Designing a minibinder against a bacterial SCP2 domain-containing protein

A methionine lay at the heart of the site, its flexible, oily side chain offered up from a helix and surrounded by other nonpolar residues and a largely positive rim. It belonged to our target, a bacterial SCP2 domain-containing protein. Nothing here was measured: the structures and the effects on binding were all computational predictions.

The target sequence was: MRVAVFPSDEWLRIYRDRINGSHEYREAALQWEGGIAFVFEAEPNKGVPDDLWAWMDLWHGECRDAHMIEPDGGAAAPYVIRAPYTRWKDVLHGDLDPVKGMMQGKLKLQGDLPTIIRYVRAANELVHLTMTVPTEFLDEAYAR

The starting minibinder, 72 residues long, was: MTLKELEELRELLYDKFDEFVKNKKKEYGLSDDSAFYILVEKLSDDDIDAAISYYEAIRDVERRIEEKKKAQ

This is the structural model for those sequences.
């Protein structure tokens, strides 16, 4: 099984497949409408010299598209979530609940948090599914 | 609690959280469509704790609903 670098187009392609294969996600997110842009803010001292942007088109229990995008390319998305790259590693390690993180200012949400909370079961499944992707973290690949 | 009562409690908690966010935005002079992170920059530690308490209650009720569905 080949590991994919987080974040990358390959990682997002695998993640999309995991989402679309999850009955739990489909059921929990059946009414969800809104794509999400993710911003992995630069941490040059950790091998991430520039902000990285990802797009995920989440709609009615499916992920219809997922890929890296140009910086600022998703700024008009219904949901934009920004955090330093290493904060996203904490999410993928299960060390940071992203919804709590939004409330605590650890992740910066542009979008409607009350709507996100109505889909807490879907959010939990999305985090769980990230842990199913064979992952090499960008900063660790770079540091070799 | 029955499944119906749990589902009603969940809706009440959603409504309470909606009100909490709306009232806090109003308290700090933010429009309804202001980015949530701007509100977080203004919230006190007590307000953040309250928001988390709503979230944790919603998580618990959702878990109990799923347990009831599995038990039929």

That methionine was Met103. The binder's first helix reached it with Phe17 and presented acidic side chains to the target's Arg118. The second helix began with backbone hydrogen bonds to Leu109, on a target strand. The third laid Tyr55 beside Met103 and formed salt bridges with the target's Asp97, Lys100 and Arg121. A script chose the mutations, and each trial started from the best design so far, which I will call the parent.

In the first trial, histidine in place of Tyr37 likely made the binder much tighter than its parent. Near the start of the second helix, the tyrosine had rested against the target's Lys108 and hydrogen-bonded to Leu109 through the backbone. Histidine kept both interactions and also settled against Leu109. Elsewhere, binder Ile52 reached target Lys100, while binder Asp18 lost its salt bridge to Arg118. The smaller ring may have fitted the strand better in this setting. The mutation was carried forward.

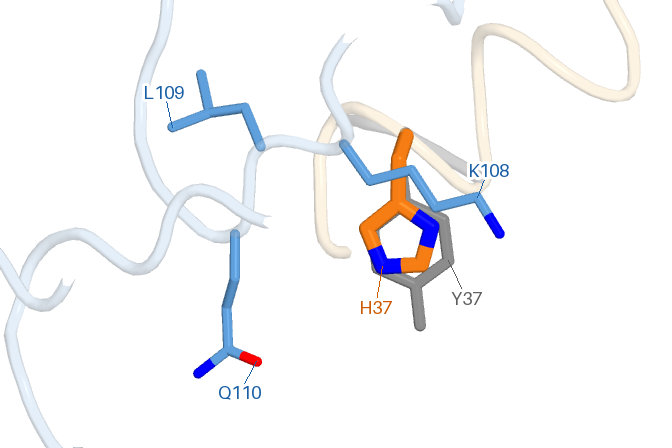
Histidine in place of Tyr37, with the old side chain in gray, the new one in orange, and the target's Lys108, Leu109 and Gln110 in blue. Throughout, dashed lines are the polar contacts of just the one model drawn; the text follows the consensus of the predictions, so the two can differ.

Proline in place of Ala35 left the predicted stability of the complex about unchanged. The alanine, in the loop before the second helix, had leaned on the target's Gln110, whereas proline only grazed Gln110 and Leu109. Apparently that small contact mattered little. The parent stayed.

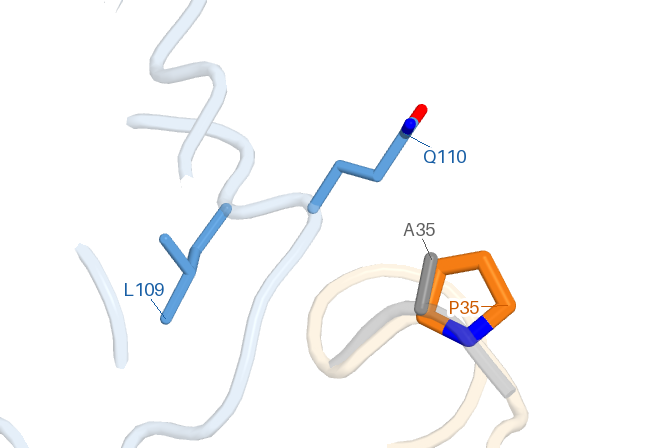
Proline in place of Ala35, beside target Leu109 and Gln110.

Relative to the parent, glutamate in place of Asp18 together with tyrosine in place of Phe36 weakened the predicted association. On the first helix, the longer acid met the target's Pro114 more fully and bridged to Arg118. On the second, tyrosine kept the contacts with target Leu109 and Leu113 and added Met102 and Met103, while binder Val40 shifted from Met103 to Gln104 and Gly105. Burying a hydroxyl among nonpolar residues may have cost more than the new contacts returned, but neither mutation was tried alone. Both were dropped.

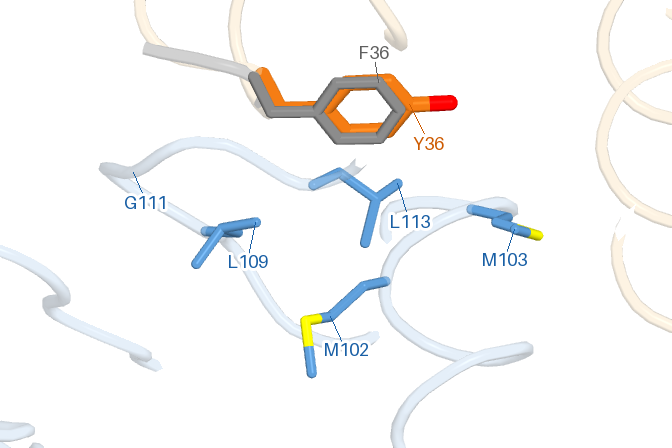
Tyrosine in place of Phe36, among target Met102, Met103, Leu109, Gly111 and Leu113.

With tryptophan in place of Tyr14 and lysine in place of Val21, the modelled complex was far less stable. In the parent's first helix, Tyr14 had lain against target Ile117 and Arg118, and Val21 against Pro114. The variant could not be placed reliably, so its contacts were unknown. Either a bulkier ring or a charge at a nonpolar contact could have been responsible, and neither was kept.

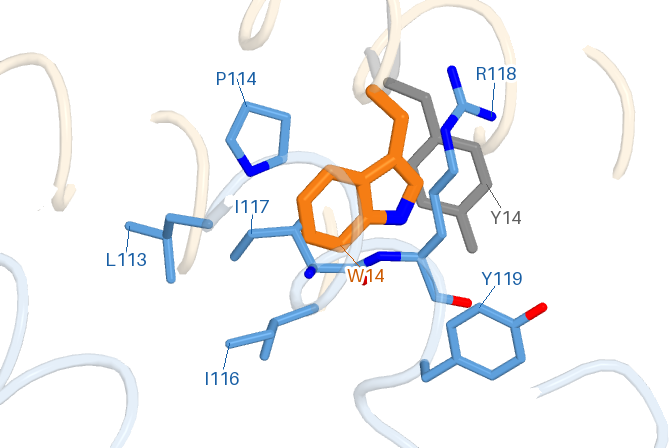
Tryptophan in place of Tyr14, with the variant laid onto the parent's pose near target Pro114, Ile117 and Arg118.

Given phenylalanine in place of Tyr14 and tyrosine in place of Phe17, the complex was expected to form about as readily as before. In effect, a hydroxyl moved along the first helix. Position 14 lost its hydrogen bond to the backbone of target Arg118, yet both rings kept their neighbors. Binder Val40 gained target Gln104, while Ala51 slipped off target Met103 and Tyr55 off Ile117. The mutations might each have been neutral, or might have cancelled. The parent remained.

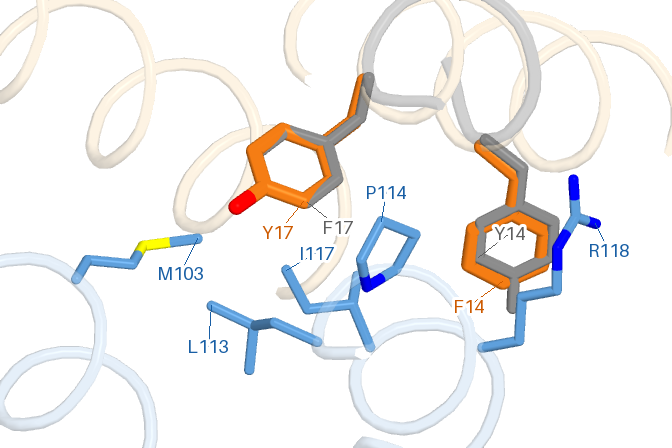
Phenylalanine in place of Tyr14 and tyrosine in place of Phe17, with target Met103, Leu113, Pro114, Ile117 and Arg118.

The variant with tryptophan in place of His37 and leucine in place of Ala51 was likely to bind about as well as the parent. However, it adopted a different pose. Leucine, on the third helix, still met the target's Met103, but position 37 left the strand for target Val120, Arg121 and Asn124, hydrogen-bonding to the last. It therefore said little about how either side chain suited the original arrangement, and it was set aside.

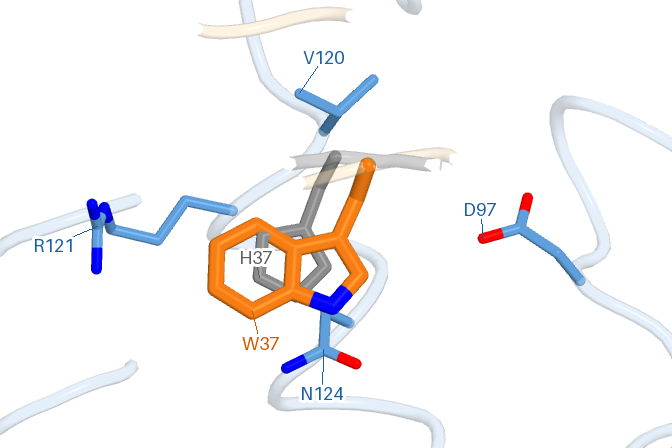
Tryptophan in place of His37, with the parent laid onto the new pose near target Asp97, Val120, Arg121 and Asn124.

Alanine in place of His37 likely made for a looser binder. The backbone hydrogen bond to target Leu109 survived, as did the contact with Lys108, but the packing against Leu109 went. A methyl group was probably too small to cover this stretch of strand, and histidine stayed.

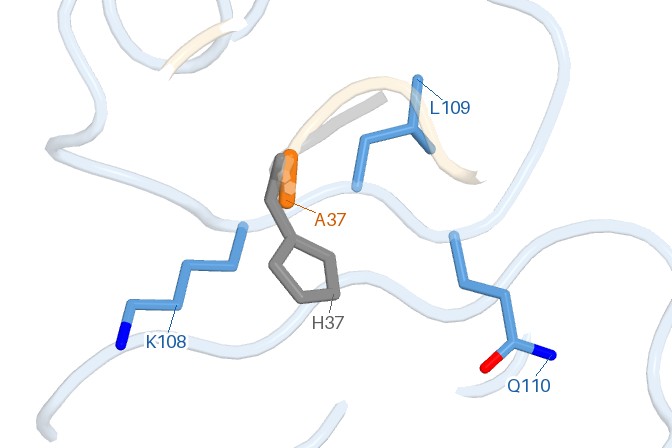
Alanine in place of His37, facing target Lys108, Leu109 and Gln110.

Isoleucine in place of Val40 was predicted to destabilize the complex severely. Both side chains reached from the second helix to the target's Met103, so the contacts did not explain the result. There may simply have been no room for another carbon. Valine was retained.

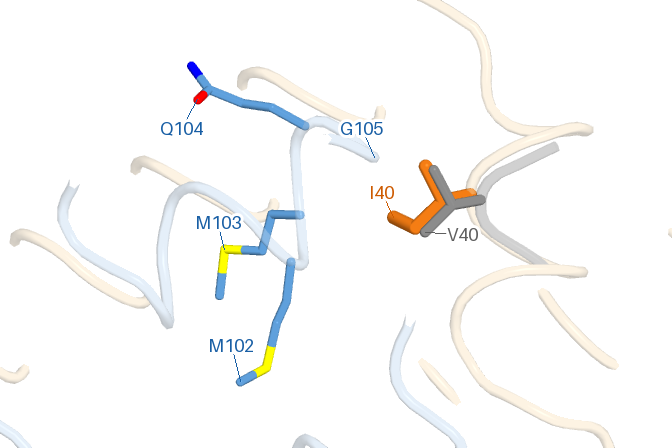
Isoleucine in place of Val40, next to target Met102, Met103, Gln104 and Gly105.

Compared with the parent, glutamine in place of Glu11 plus leucine in place of Phe17 greatly weakened the computed association. Neutral glutamine gave up the salt bridge to target Arg118. Phenylalanine had spanned target Met103, Leu113, Pro114 and Ile117, whereas leucine reached only Met103. Binder Asp15 also lost Arg118, and Tyr14 lost Ile117, suggesting that the pair had unseated the first helix. Both mutations were discarded.

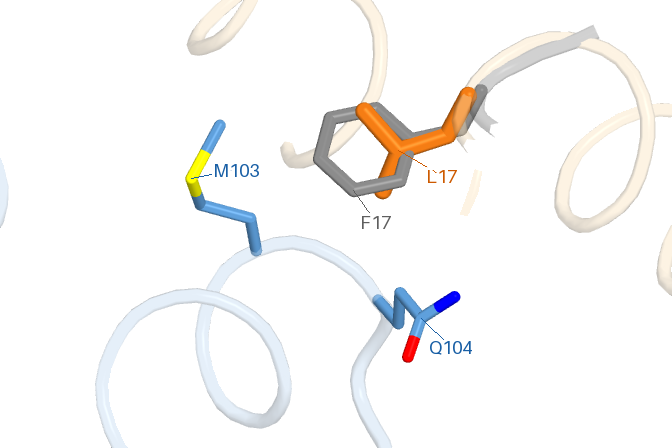
Leucine in place of Phe17, with the parent laid onto the new pose beside target Met103 and Gln104.

With phenylalanine in place of Tyr14, this time alone, the modelled complex was more stable. The ring stayed against target Ile117 and Arg118 without the hydrogen bond to the arginine's backbone, and binder Asp18 regained its salt bridge to Arg118. A hydroxyl must shed water to bond across an interface, and this one may not have repaid that cost. In hindsight, tyrosine at position 17 had probably offset the benefit in the earlier pairing. This variant became the parent.

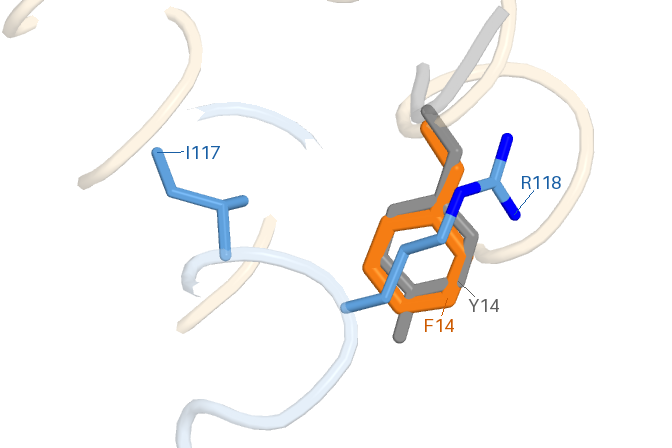
Phenylalanine in place of Tyr14, against target Ile117 and Arg118.

If the binder carried aspartate in place of Glu56, its complex was predicted to form about as readily. Either acid reached from the third helix to make a salt bridge with target Lys100, whose flexible side chain presumably absorbed the difference in length. Glutamate stayed.

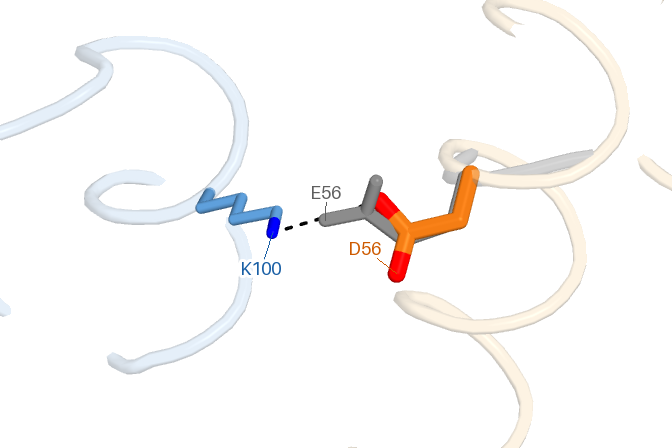
Aspartate in place of Glu56, opposite target Lys100.

The variant with tyrosine in place of His37 was likely to bind about as avidly as the parent. Restoring the original residue gave up the packing against target Leu109 but kept the backbone hydrogen bond and the contact with Lys108. The contacts did not explain why reversing a large gain cost so little. Histidine's advantage may have depended on the rest of the binder, which now carried Phe14. The parent kept its histidine.

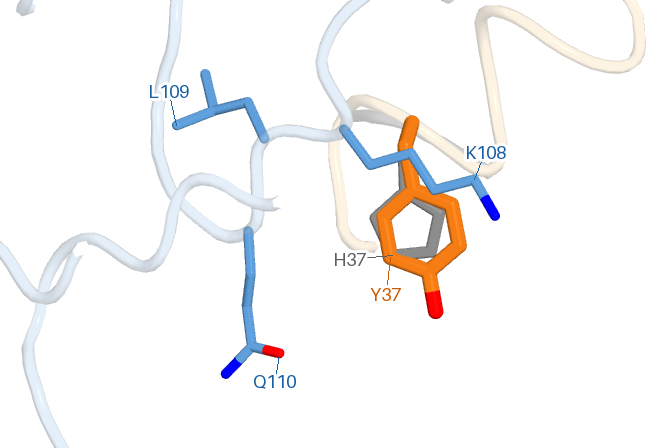
Tyrosine in place of His37, alongside target Lys108, Leu109 and Gln110.

Valine in place of Phe14 and aspartate in place of Glu66 likely made the binder far looser. Position 14 left the target's Ile117 and Arg118 and merely brushed Gln104, while the shorter acid, late in the third helix, lost the salt bridge to Arg121. Binder Phe36 and His37 also stopped resting against target Leu109. Shortening both side chains seemed to have dislodged the binder, though their shares could not be separated. Neither went forward.

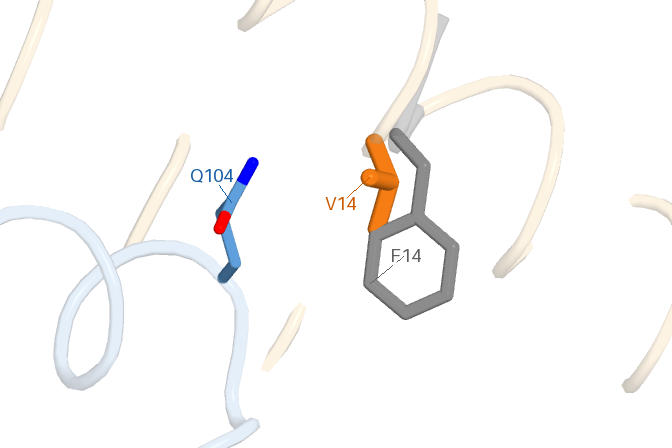
Valine in place of Phe14, with the parent laid onto the new pose near target Gln104.

Phenylalanine in place of Tyr55, combined with serine in place of Glu56, strongly destabilized the predicted complex. The new ring covered the same broad patch opposite the third helix, including target Val99, Met103, Ile117 and Val120, but could not hydrogen-bond to Asp97. Serine gave up the salt bridge to Lys100. Since the ring's packing survived, the loss of one or both polar links was the probable cause. The parent stood.

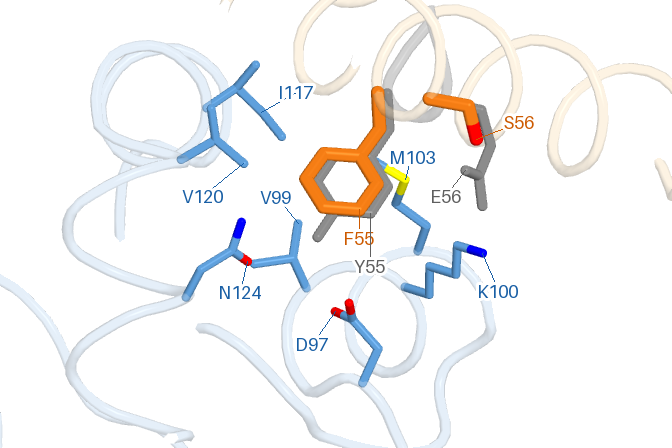
Phenylalanine in place of Tyr55 and serine in place of Glu56, with target Asp97, Val99, Lys100, Met103, Ile117 and Val120.

Relative to the parent, histidine in place of Tyr55 with leucine in place of Ile58 sharply weakened the modelled association. Histidine still hydrogen-bonded to target Asp97, but covered less surface and no longer reached Val120. A turn along the helix, leucine only skimmed target Ile117, where isoleucine had sat closely. The salt bridges from binder Asp18 and Glu56 disappeared too. Keeping the hydrogen bond was apparently not enough when the surrounding fit loosened, and the pair was dropped.

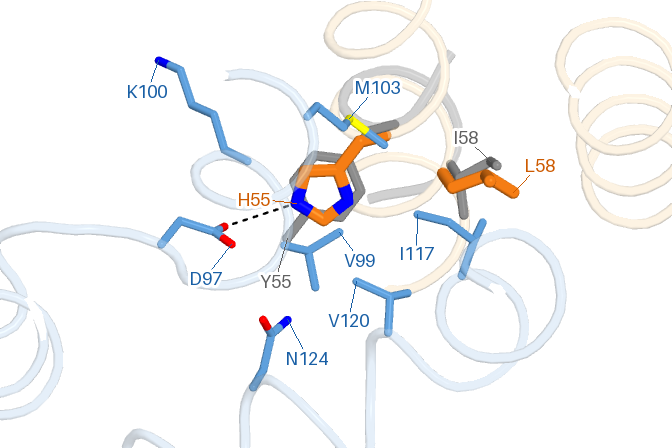
Histidine in place of Tyr55 and leucine in place of Ile58, with target Asp97, Val99, Lys100, Met103, Ile117 and Val120.

With isoleucine in place of Asp15 and aspartate in place of Glu62, the computed complex was less stable. On the first helix, isoleucine lost the salt bridge to target Arg118 and found no lasting partner. On the third, aspartate scarcely reached target Val120 and Arg121, along which glutamate had lain. Binder Arg10 gained a hydrogen bond to the backbone of Arg118, but brought like charges together just as Asp18 also let go. Poorer charge pairing and shorter reach may both have contributed. The parent was retained.

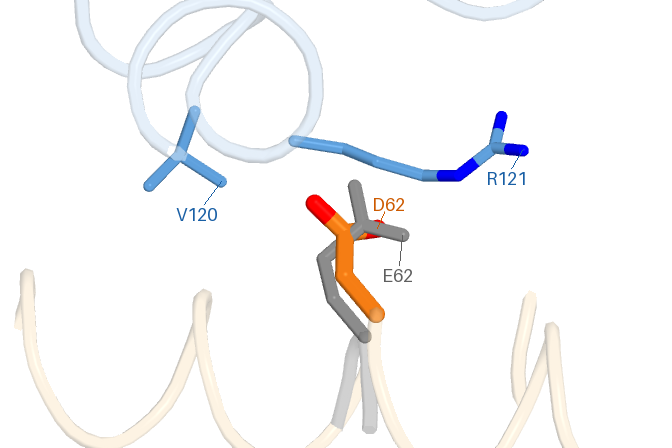
Aspartate in place of Glu62, near target Val120 and Arg121.

Given tyrosine in place of Phe17 and glutamine in place of Ala51, the complex was expected to form more readily. Tyrosine kept the ring's contacts with target Met103, Leu113, Pro114 and Ile117. Glutamine touched Met103 from the third helix, as alanine had, and added a hydrogen bond to its backbone. Binder Val40 gained target Gln104, although Asp18, His37 and Ile52 lost contacts with the target's Arg118, Leu109 and Met103, respectively. This variant differed from that of the fifth trial only by the glutamine, and that one had merely matched an older parent, which pointed to Gln51, plausibly through its hydrogen bond. Both mutations were carried forward.

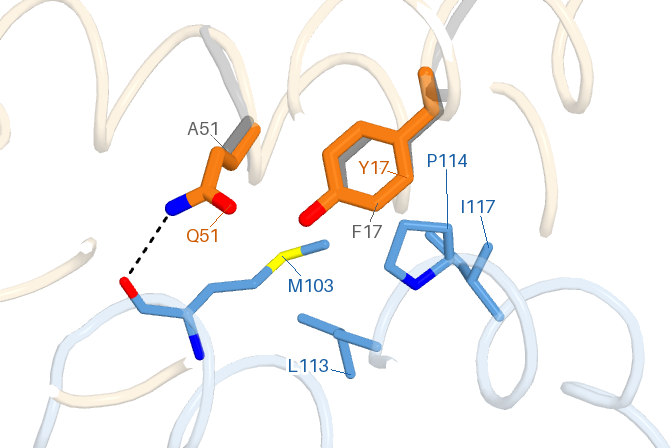
Tyrosine in place of Phe17 and glutamine in place of Ala51, around target Met103, Leu113, Pro114 and Ile117.

The variant with glutamine in place of Glu66 was likely to bind about as well as its parent. Glutamine lay against the target's Arg121 without the salt bridge, and binder Glu62, a helical turn away, took over the charge pairing. That handover probably covered the loss. The parent was unchanged.

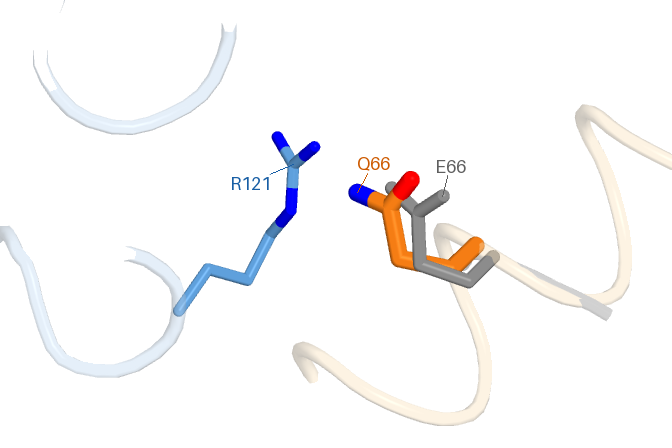
Glutamine in place of Glu66, beside target Arg121.

Alanine in place of Val40 likely made the binder neither tighter nor looser. Valine had sat against target Met103 and Gln104, whereas alanine made only glancing contact with Met102, Met103 and Gly105. Binder His37 meanwhile regained its packing against Leu109, perhaps in compensation. This spot on the second helix seemed to tolerate shrinking better than growth, although the two were tried in different parents. Valine stayed.

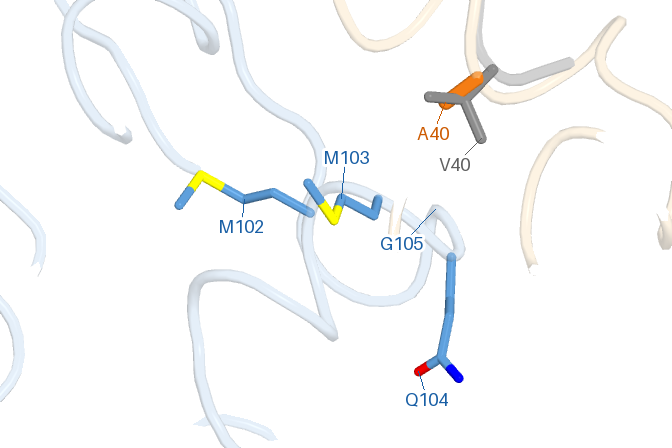
Alanine in place of Val40, near target Met102, Met103, Gln104 and Gly105.

The best design overall came from the seventeenth trial and differed from the start by Phe14, Tyr17, His37 and Gln51. It was predicted to bind far better than the starting design, and its interface was modelled with confidence.

Its sequence was: MTLKELEELRELLFDKYDEFVKNKKKEYGLSDDSAFHILVEKLSDDDIDAQISYYEAIRDVERRIEEKKKAQ

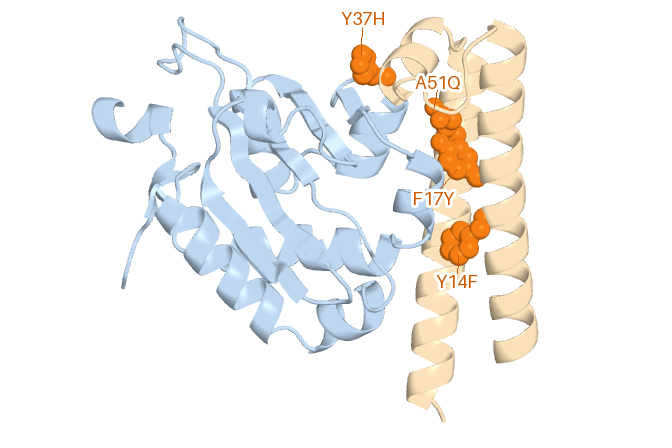
The whole final complex, with the target in pale blue, the binder in pale orange and the side chains that differ from the start as orange spheres.

So what did this target want from a binder? The predictions favored aromatic rings over the nonpolar patch around its Met103 and Ile117: phenylalanine at binder position 14, phenylalanine or tyrosine at 17, and at 55 a tyrosine that combined broad coverage with a hydrogen bond to target Asp97. They favored glutamine at 51, reaching the backbone of Met103. Along the target's strand, they favored backbone hydrogen bonds to Leu109, with phenylalanine at binder position 36 and histidine or, depending on context, tyrosine at 37.

Around the rim, the favored designs kept acids at binder positions 11 and 15 for target Arg118, either acid at 56 for Lys100, and a glutamate at 62 or 66 paired with Arg121. The clearest things to avoid were isoleucine at binder position 40 and alanine at 37. Paired mutations also argued, with less certainty about the culprit, against shrinking the side chains at 14, 17 or 55, putting tryptophan at 14 or lysine at 21, and stripping away the polar partners of the target's Asp97, Lys100 and Arg118.